# Editing a nanobody against a HicB antitoxin

The target is a type II toxin-antitoxin system HicB family antitoxin from an Anaerolineae bacterium, possibly a single domain of it: MSNAQEFVEGRRISLYKDENGYWIAEVPSLSGCATDGKTREETLERVKEAIELWIEAAHDHNEPIPKTF

The binder starts as this nanobody: EVQLVESGGGLVQPGGSLRLSCAASGRTFSILPMGWYRQAPGKGRELVAGISASGGRTGYADSVKGRFTISRDNAKNTLYLQMNSLRPEDTAVYYCAFSLDLRIDVMTVEYDYWGQGTLVTVSS

Predicted starting complex, target first:
């Protein structure tokens, strides 16, 4: 693993590889917001879309949007 | 928005095979965890298989392990369930589903958005 801390859409991302070599991105500030991908770049792109969808869904269900941390 | 249409169901003899397809519409297919549920007559729904957004993680109910294979083709916005060695107890309406809970633990996610279903009947 290299070194830089990752942020996407202003939110901290936990980014790592699993035992099968797939990248995992989790968004600690958004419960249930995570994705996977074959490459680091693909996974970061997918997590951006996942964050946007998570926020859209929370808004559509009148649920609060957690603050970033 | 994602809309789901299942197909591929039918009547098949025990030991036979079927491949179910789920056509999805909407630009967000590739980020959604997906699953297949089934509901037999007079029974509750059962999660049969789940798959992560990239397809890199899959999971199965014990009742179908080794016989069913879930897969997805994100370029075609299509989810698949290959069903082999079918048994009469596999008779059910099968539903394709997705969740806005984007966790990668595909068998513990509740998939709340379902298609119309496709009937599989396994009968001698």
């Amino acid at each position: 693993m290299s070194n830089a801390q990752e942020f996407v859409e202003g939110r901290r991302i936990s980014l790592y590889k699993d035992e099968n070599g797939y990248w995992i991105a989790e968004v600690p500030s958004l419960s249930g917001c995570a994705t996977d991908g074959k490459t680091r770049e693909e996974t970061l792109e997918r997590v951006k879309e996942a964050i946007e969808l998570w926020i859209e869904a929370a808004h559509d269900h009148n649920e609060p949007i957690p603050k970033t941390f | 928005e994602v809309q789901l249409v299942e197909s591929g169901g039918g009547l098949v003899q025990p030991g036979g095979s079927l491949r179910l397809s789920c056509a999805a519409s909407g630009r967000t297919f590739s980020i959604l965890p997906m699953g297949w549920y089934r509901q037999a007559p007079g029974k509750g729904r059962e999660l049969v298989a789940g798959i992560s957004a990239s397809g890199g993680r899959t999971g199965y109910a014990d009742s179908v392990k080794g016989r069913f294979t879930i897969s997805r083709d994100n370029a075609k916005n299509t989810l698949y369930l290959q069903m082999n060695s079918l048994r009469p107890e596999d008779t059910a309406v099968y539903y394709c589903a997705f969740s806005l809970d984007l966790r990668i633990d595909v068998m513990t996610v509740e998939y709340d958005y379902w298609g119309q279903g496709t009937l599989v009947t396994v009968s001698s």

The site spans the target's strands, around Tyr22 and Asp36, and a helix bearing Arg46, Glu49 and Leu53. The binder's CDR1 loop meets the helix, CDR2 meets the strands, and CDR3 touches both, along with target Gly32.

All structures and binding outcomes here are computed, not measured. Numbering is sequential along each chain, with no antibody scheme. Every trial edits the binder and is compared with the parent, the best design so far.

## Trial 1. What does Ser54 to Leu do in CDR2?

Prediction: The modelled interaction gets weaker.

Ser54 packs against target Tyr22 and Asp36 and hydrogen-bonds to Asp36 through both backbone and side chain. Leucine has no hydroxyl, which may be the cost, though the variant has no reliable pose to inspect.

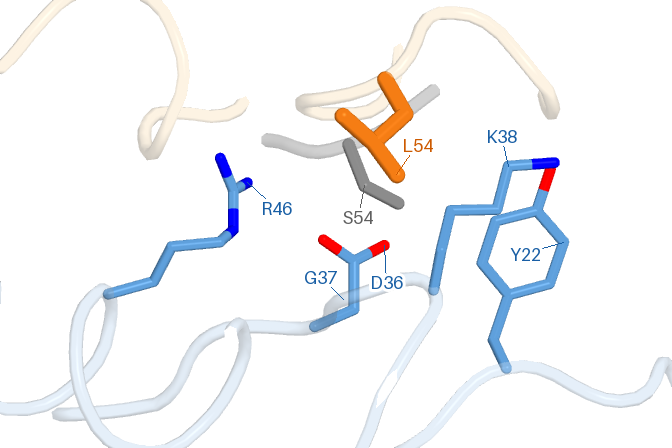
Ser54 to Leu near Tyr22 and Asp36, with the old side chain gray, the new one orange and target residues blue. The close-ups each come from a single predicted structure, whose polar contacts are dashed; the text goes by what most predictions agree on, which may be fewer bonds.

## Trial 2. What if Ser54 to Leu comes with Thr28 to Trp in CDR1?

Prediction: Binding is expected to improve, and this becomes the parent.

Thr28 has no steady contact, whereas Trp28 lies against target Glu49, Glu52 and Leu53. Leu54 keeps the backbone bond to target Asp36 and extends its packing to Gly37, Lys38 and Arg46. Since Leu54 alone loses, Trp28 makes the difference, probably by covering the helix with its broad ring.

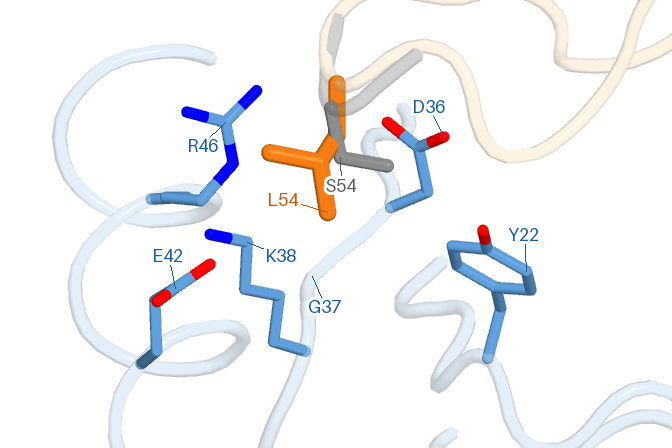
Ser54 to Leu beside target Tyr22, Asp36, Lys38 and Arg46.

## Trial 3. How does Gly56 to Val fare in CDR2?

Prediction: The edit impairs modelled binding.

Val56 packs on target Tyr22, but Gly56's backbone bond to target Asp36 disappears, as does Leu54's contact with target Arg46. The new packing apparently fails to cover those losses.

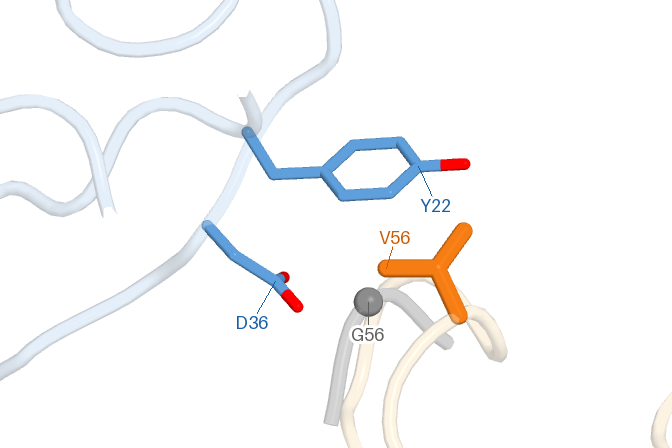
Gly56 to Val beside target Tyr22 and Asp36.

## Trial 4. What happens with Trp28 to Ile?

Prediction: The modelled interaction gets much weaker.

No dependable pose emerges. Isoleucine is hydrophobic too, but probably too small to span target Glu49, Glu52 and Leu53 as tryptophan does.

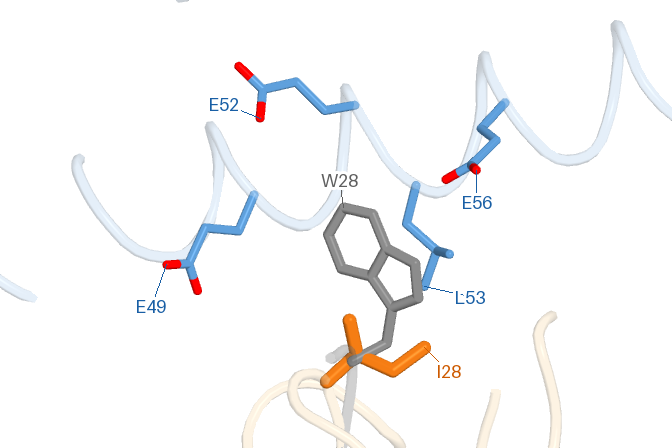
Trp28 to Ile near target Glu49, Glu52 and Leu53.

## Trial 5. What about Ile31 to Val in CDR1 with Ser52 to Tyr in CDR2?

Prediction: Computed binding falls sharply.

In the parent, Ile31 packs on target Arg46, Glu49 and Ala50, while Ser52 hydrogen-bonds to target Asp36. One edit trims a side chain and the other adds bulk. The variant's placement is uncertain, and neither edit can be singled out.

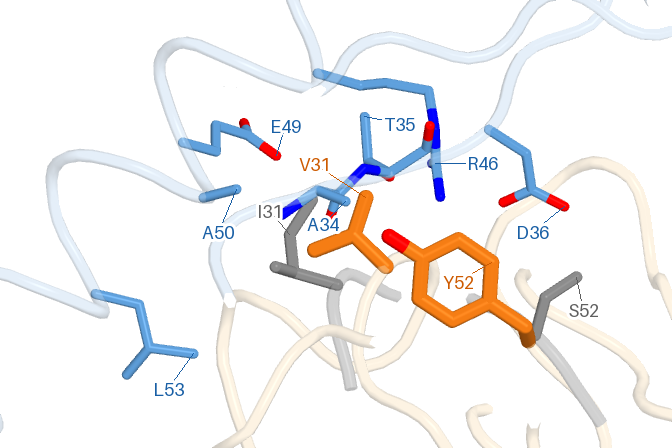
Ile31 to Val and Ser52 to Tyr, laid onto the parent's pose, near target Asp36, Arg46 and Glu49.

## Trial 6. And Ser52 to Tyr with Val109 to Ile and Asp112 to Asn in CDR3?

Prediction: The modelled interaction gets stronger, and all three edits carry forward.

Tyr52 trades serine's bond to target Asp36 for hydrogen bonds to the backbone of Ala34 and Thr35, and packs on Thr35 and Asp36. Binder Gly56 switches its backbone bond from target Asp36 to Asn20. Positions 109 and 112 make no steady contact before or after, so tyrosine is the likeliest contributor, though it is not isolated.

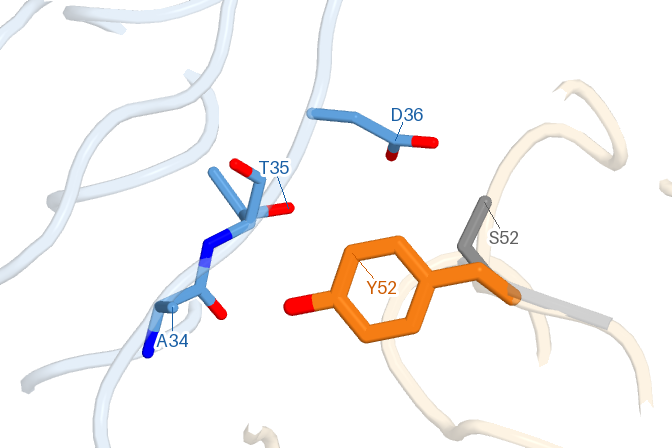
Ser52 to Tyr beside target Ala34, Thr35 and Asp36.

## Trial 7. What does Leu54 to Phe do?

Prediction: It is expected to impair binding severely.

Leu54 sits among target Tyr22, Asp36, Gly37 and Arg46. A rigid ring may fit that space poorly, but without a trustworthy pose this remains an inference.

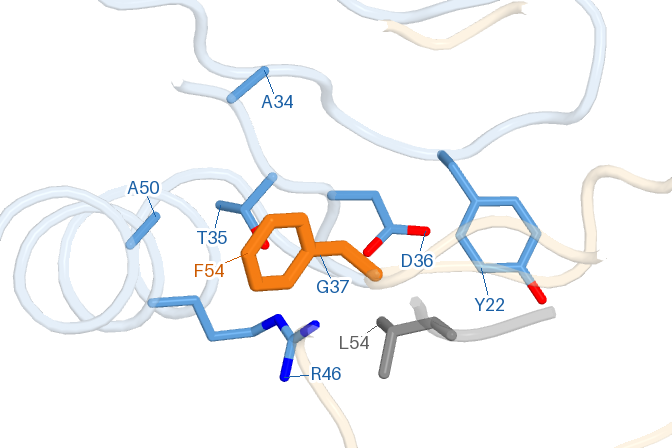
Leu54 to Phe, laid onto the parent's pose, near target Tyr22, Asp36 and Arg46.

## Trial 8. How do Trp28 to His, Ile31 to Met and Gly55 to His fare?

Prediction: Modelled binding is far weaker.

Two residues that pack on the target helix change together, while Gly55, which only grazes target Tyr22 and Asp36, gains a ring. The complex has no convincing arrangement, and any of the three could be responsible.

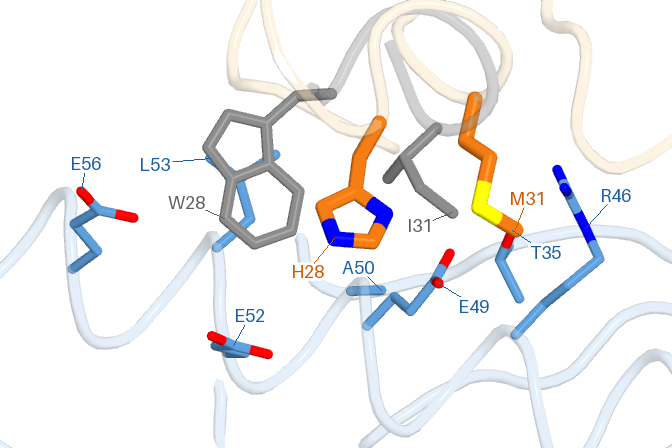
Trp28 to His and Ile31 to Met, laid onto the parent's pose, near target Arg46, Glu49 and Leu53.

## Trial 9. What about Leu32 to Ile in CDR1, with Tyr52 to Trp and Leu54 to Thr?

Prediction: The computed interaction weakens greatly.

Trp52 still packs on the target strand but loses tyrosine's bonds to the Ala34 and Thr35 backbone. Thr54 adds a hydrogen bond to target Asp36 while giving up packing on Tyr22 and Gly37. Binder residue 32 just brushes target Leu53 either way, so the CDR2 losses look the likelier cause.

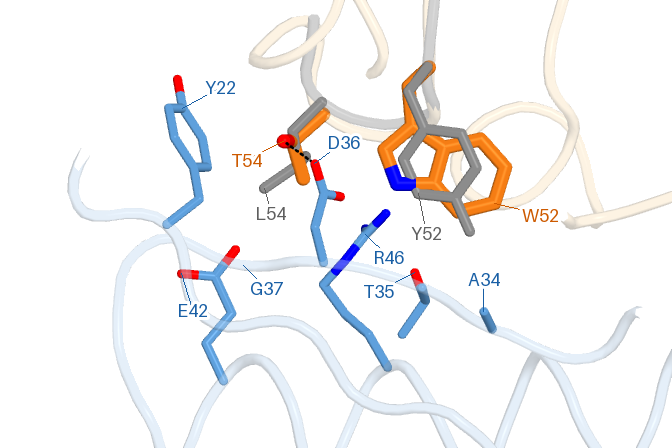
Tyr52 to Trp and Leu54 to Thr beside target Tyr22, Ala34, Thr35 and Asp36.

## Trial 10. What happens with Trp28 to Asn and Leu100 to Val in CDR3?

Prediction: The pair is expected to impair binding heavily.

The variant finds no reliable pose. Leu100 only skims target Leu53, Ala57 and His61, so losing tryptophan's broad contact is the more plausible explanation, consistent with trial 4.

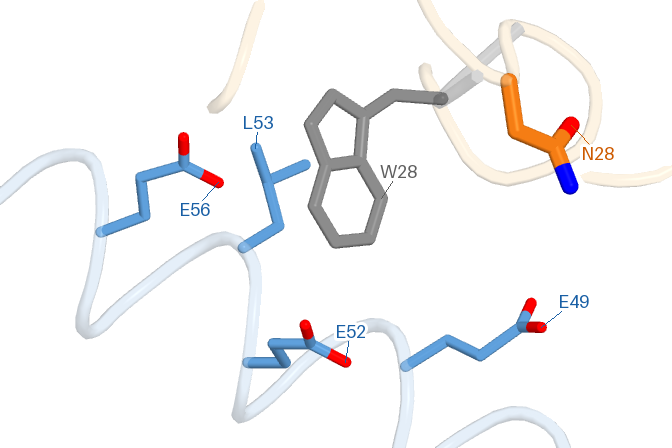
Trp28 to Asn, laid onto the parent's pose, near target Glu49, Glu52 and Leu53.

## Trial 11. How do Ser30 to Asn, Leu54 to Ile and Arg103 to Tyr fare?

Prediction: The modelled interaction gets much weaker.

All three CDRs change. In the parent, Ser30's backbone bonds to target Arg46, Leu54 packs around target Asp36, and Arg103 rests on target Gly32. With the new pose unresolved, the cause is too.

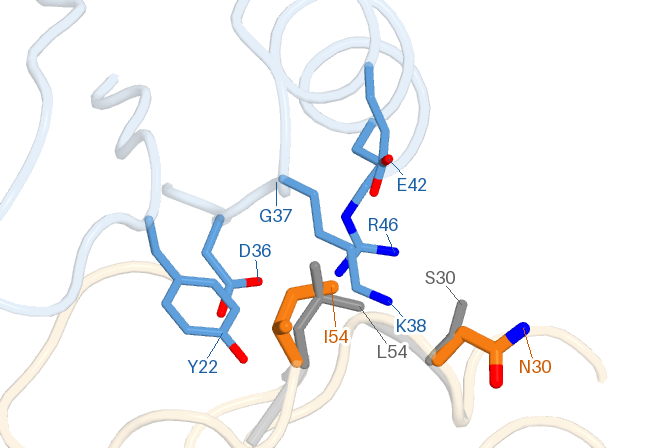
Ser30 to Asn and Leu54 to Ile, laid onto the parent's pose, near target Asp36 and Arg46.

## Trial 12. What does Asp101 to His do in CDR3?

Prediction: Computed binding drops steeply.

Both residues scarcely reach target Gly32. Elsewhere, Tyr52 loses its bond to the target Thr35 backbone and Arg103 loses its packing on Gly32. Aspartate may help shape the loop, but the contacts do not fully explain so large a drop.

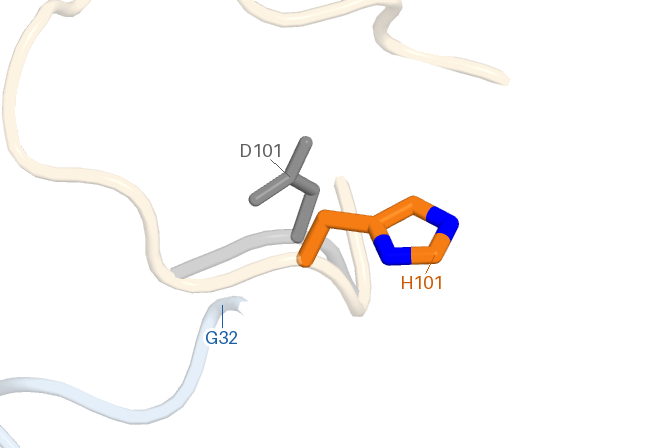
Asp101 to His beside target Gly32.

## Trial 13. What about Arg57 to Tyr in CDR2 with Leu102 to Ile in CDR3?

Prediction: Binding is expected to suffer badly.

Arg57 forms a salt bridge with target Asp18, which neutral tyrosine cannot replace. Leu102 bonds backbone to backbone with target Gly32 and nestles among Cys33, Ala34, Ala50 and Leu53, where isoleucine's earlier branching might fit poorly. No credible pose helps separate the two.

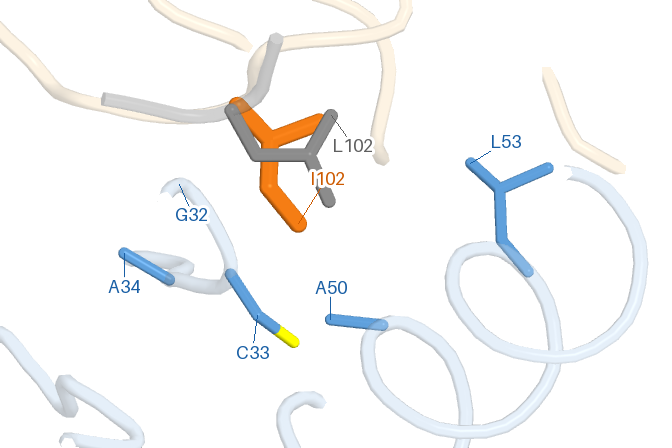
Leu102 to Ile, laid onto the parent's pose, near target Gly32, Cys33, Ala50 and Leu53.

## Trial 14. What happens with Trp28 to Ala, Ser30 to Arg and Leu54 to Gly?

Prediction: The modelled interaction becomes far weaker.

Arg30 gains a salt bridge to target Glu49, but binder Arg27 loses one to target Glu52. Ala28 makes no steady contact, and Gly54 keeps only the backbone bond to target Asp36. Stripping two packing side chains probably outweighs the gains.

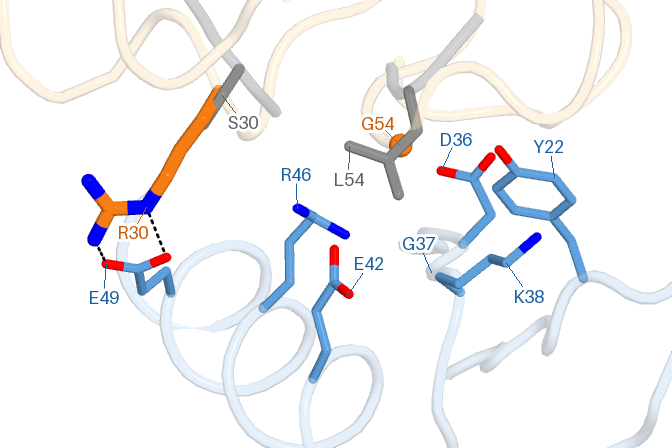
Ser30 to Arg and Leu54 to Gly beside target Asp36, Arg46 and Glu49.

## Trial 15. How does Gly56 to Val fare on the current parent?

Prediction: It improves modelled binding and carries forward.

Val56 packs on target Tyr22, and Leu54 trades target Arg46 for Lys38. This edit loses in trial 3, but the parent now carries trial 6's edits, and the glycine bond given up is to target Asn20 instead of Asp36. That bond may be cheaper to lose.

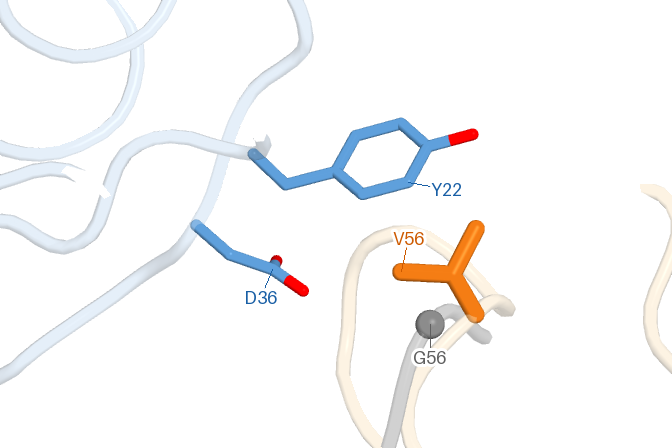
Gly56 to Val beside target Tyr22 and Asp36.

## Trial 16. What do Tyr52 to Arg and Val56 to Leu do?

Prediction: Together they greatly impair computed binding.

Arginine might seem a match for target Asp36, but it replaces a tyrosine that both packs on the strand and bonds to its backbone. Leucine adds bulk beside target Tyr22. Either could explain why no clear pose remains.

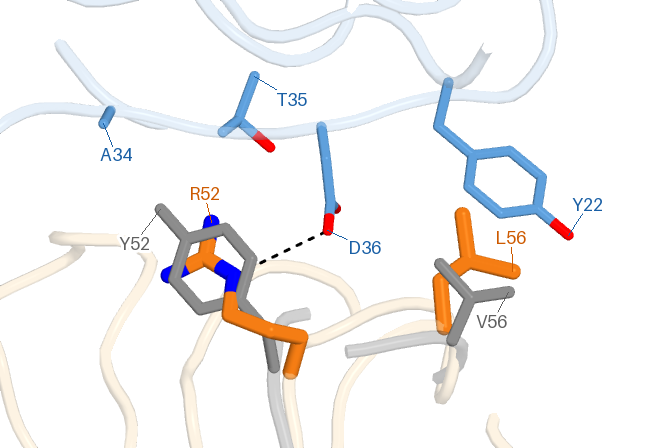
Tyr52 to Arg and Val56 to Leu near target Tyr22, Thr35 and Asp36.

## Trial 17. What about Ser30 to His, Val56 to Gln and Arg57 to Asp?

Prediction: The modelled interaction gets much weaker.

Gln56 adds a backbone hydrogen bond to target Tyr22 and packing on Lys38. However, His30 loses the backbone bond to target Arg46, and Asp57 packs on Tyr22 instead of pairing with target Asp18. Reversing that charge is a plausible cause, though not an isolated one.

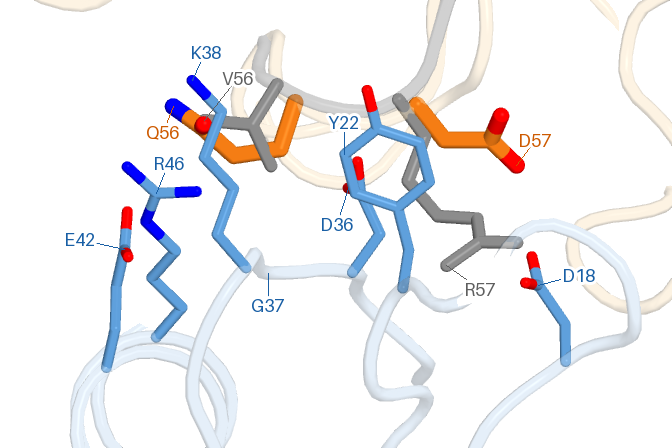
Val56 to Gln and Arg57 to Asp, with the parent laid onto the new pose, near target Asp18, Tyr22 and Lys38.

## Trial 18. What does Ile31 to Tyr do?

Prediction: Modelled binding stays about the same, and the parent is kept.

Tyr31 retains packing on target Arg46 and Glu49 but not Ala50. Binder Arg27 gains a salt bridge to target Glu49, while Leu102 loses contact with target Cys33 and Ala50. The changes seem to cancel.

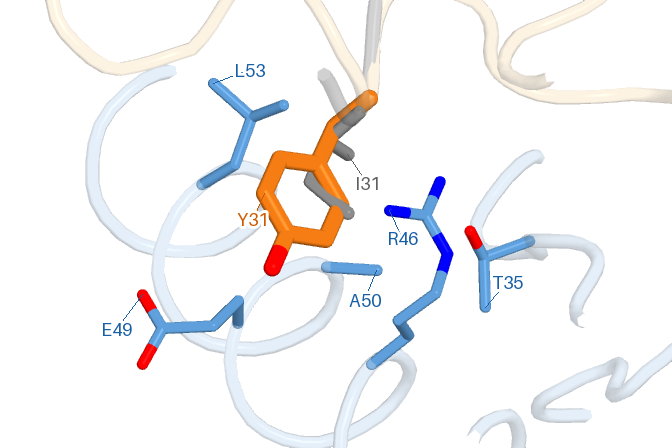
Ile31 to Tyr beside target Arg46, Glu49 and Ala50.

## The best design

Trial 15 gives the best design: EVQLVESGGGLVQPGGSLRLSCAASGRWFSILPMGWYRQAPGKGRELVAGIYALGVRTGYADSVKGRFTISRDNAKNTLYLQMNSLRPEDTAVYYCAFSLDLRIDVMTIEYNYWGQGTLVTVSS

It carries Thr28 to Trp, Ser52 to Tyr, Ser54 to Leu, Gly56 to Val, Val109 to Ile and Asp112 to Asn. It is predicted to bind far better than the start, with a confidently modelled interface.

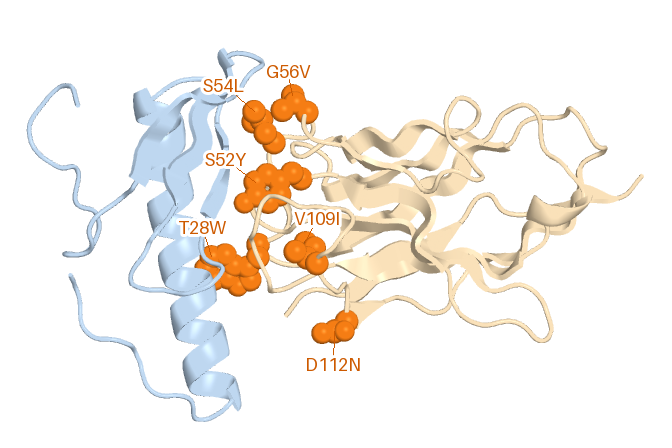
The final complex, with the target pale blue, the binder pale orange and side chains that differ from the start as orange spheres.

## What this target wants from a binder

Along the target helix, the predictions favor tryptophan at binder position 28, covering Glu49, Glu52 and Leu53 and, in the final model, hydrogen-bonding to Glu56. Binder position 31 accepts isoleucine or tyrosine against target Arg46 and Glu49.

Across the strands, they favor binder Tyr52, whose ring and hydroxyl can combine packing with bonds to the target backbone. Leu54 and Val56 supply moderate hydrophobic bulk at target Tyr22, but context matters: Leu54 wins only alongside Trp28, and Val56 only after trial 6's edits.

The favored designs also keep binder Arg57 paired with target Asp18, Leu102 tucked between the target's Gly32 loop and its helix, and Asp101 despite its minimal contact. The predictions argue against shrinking Trp28, putting phenylalanine at 54 or histidine at 101, and, less certainly, removing the positive charge at 57.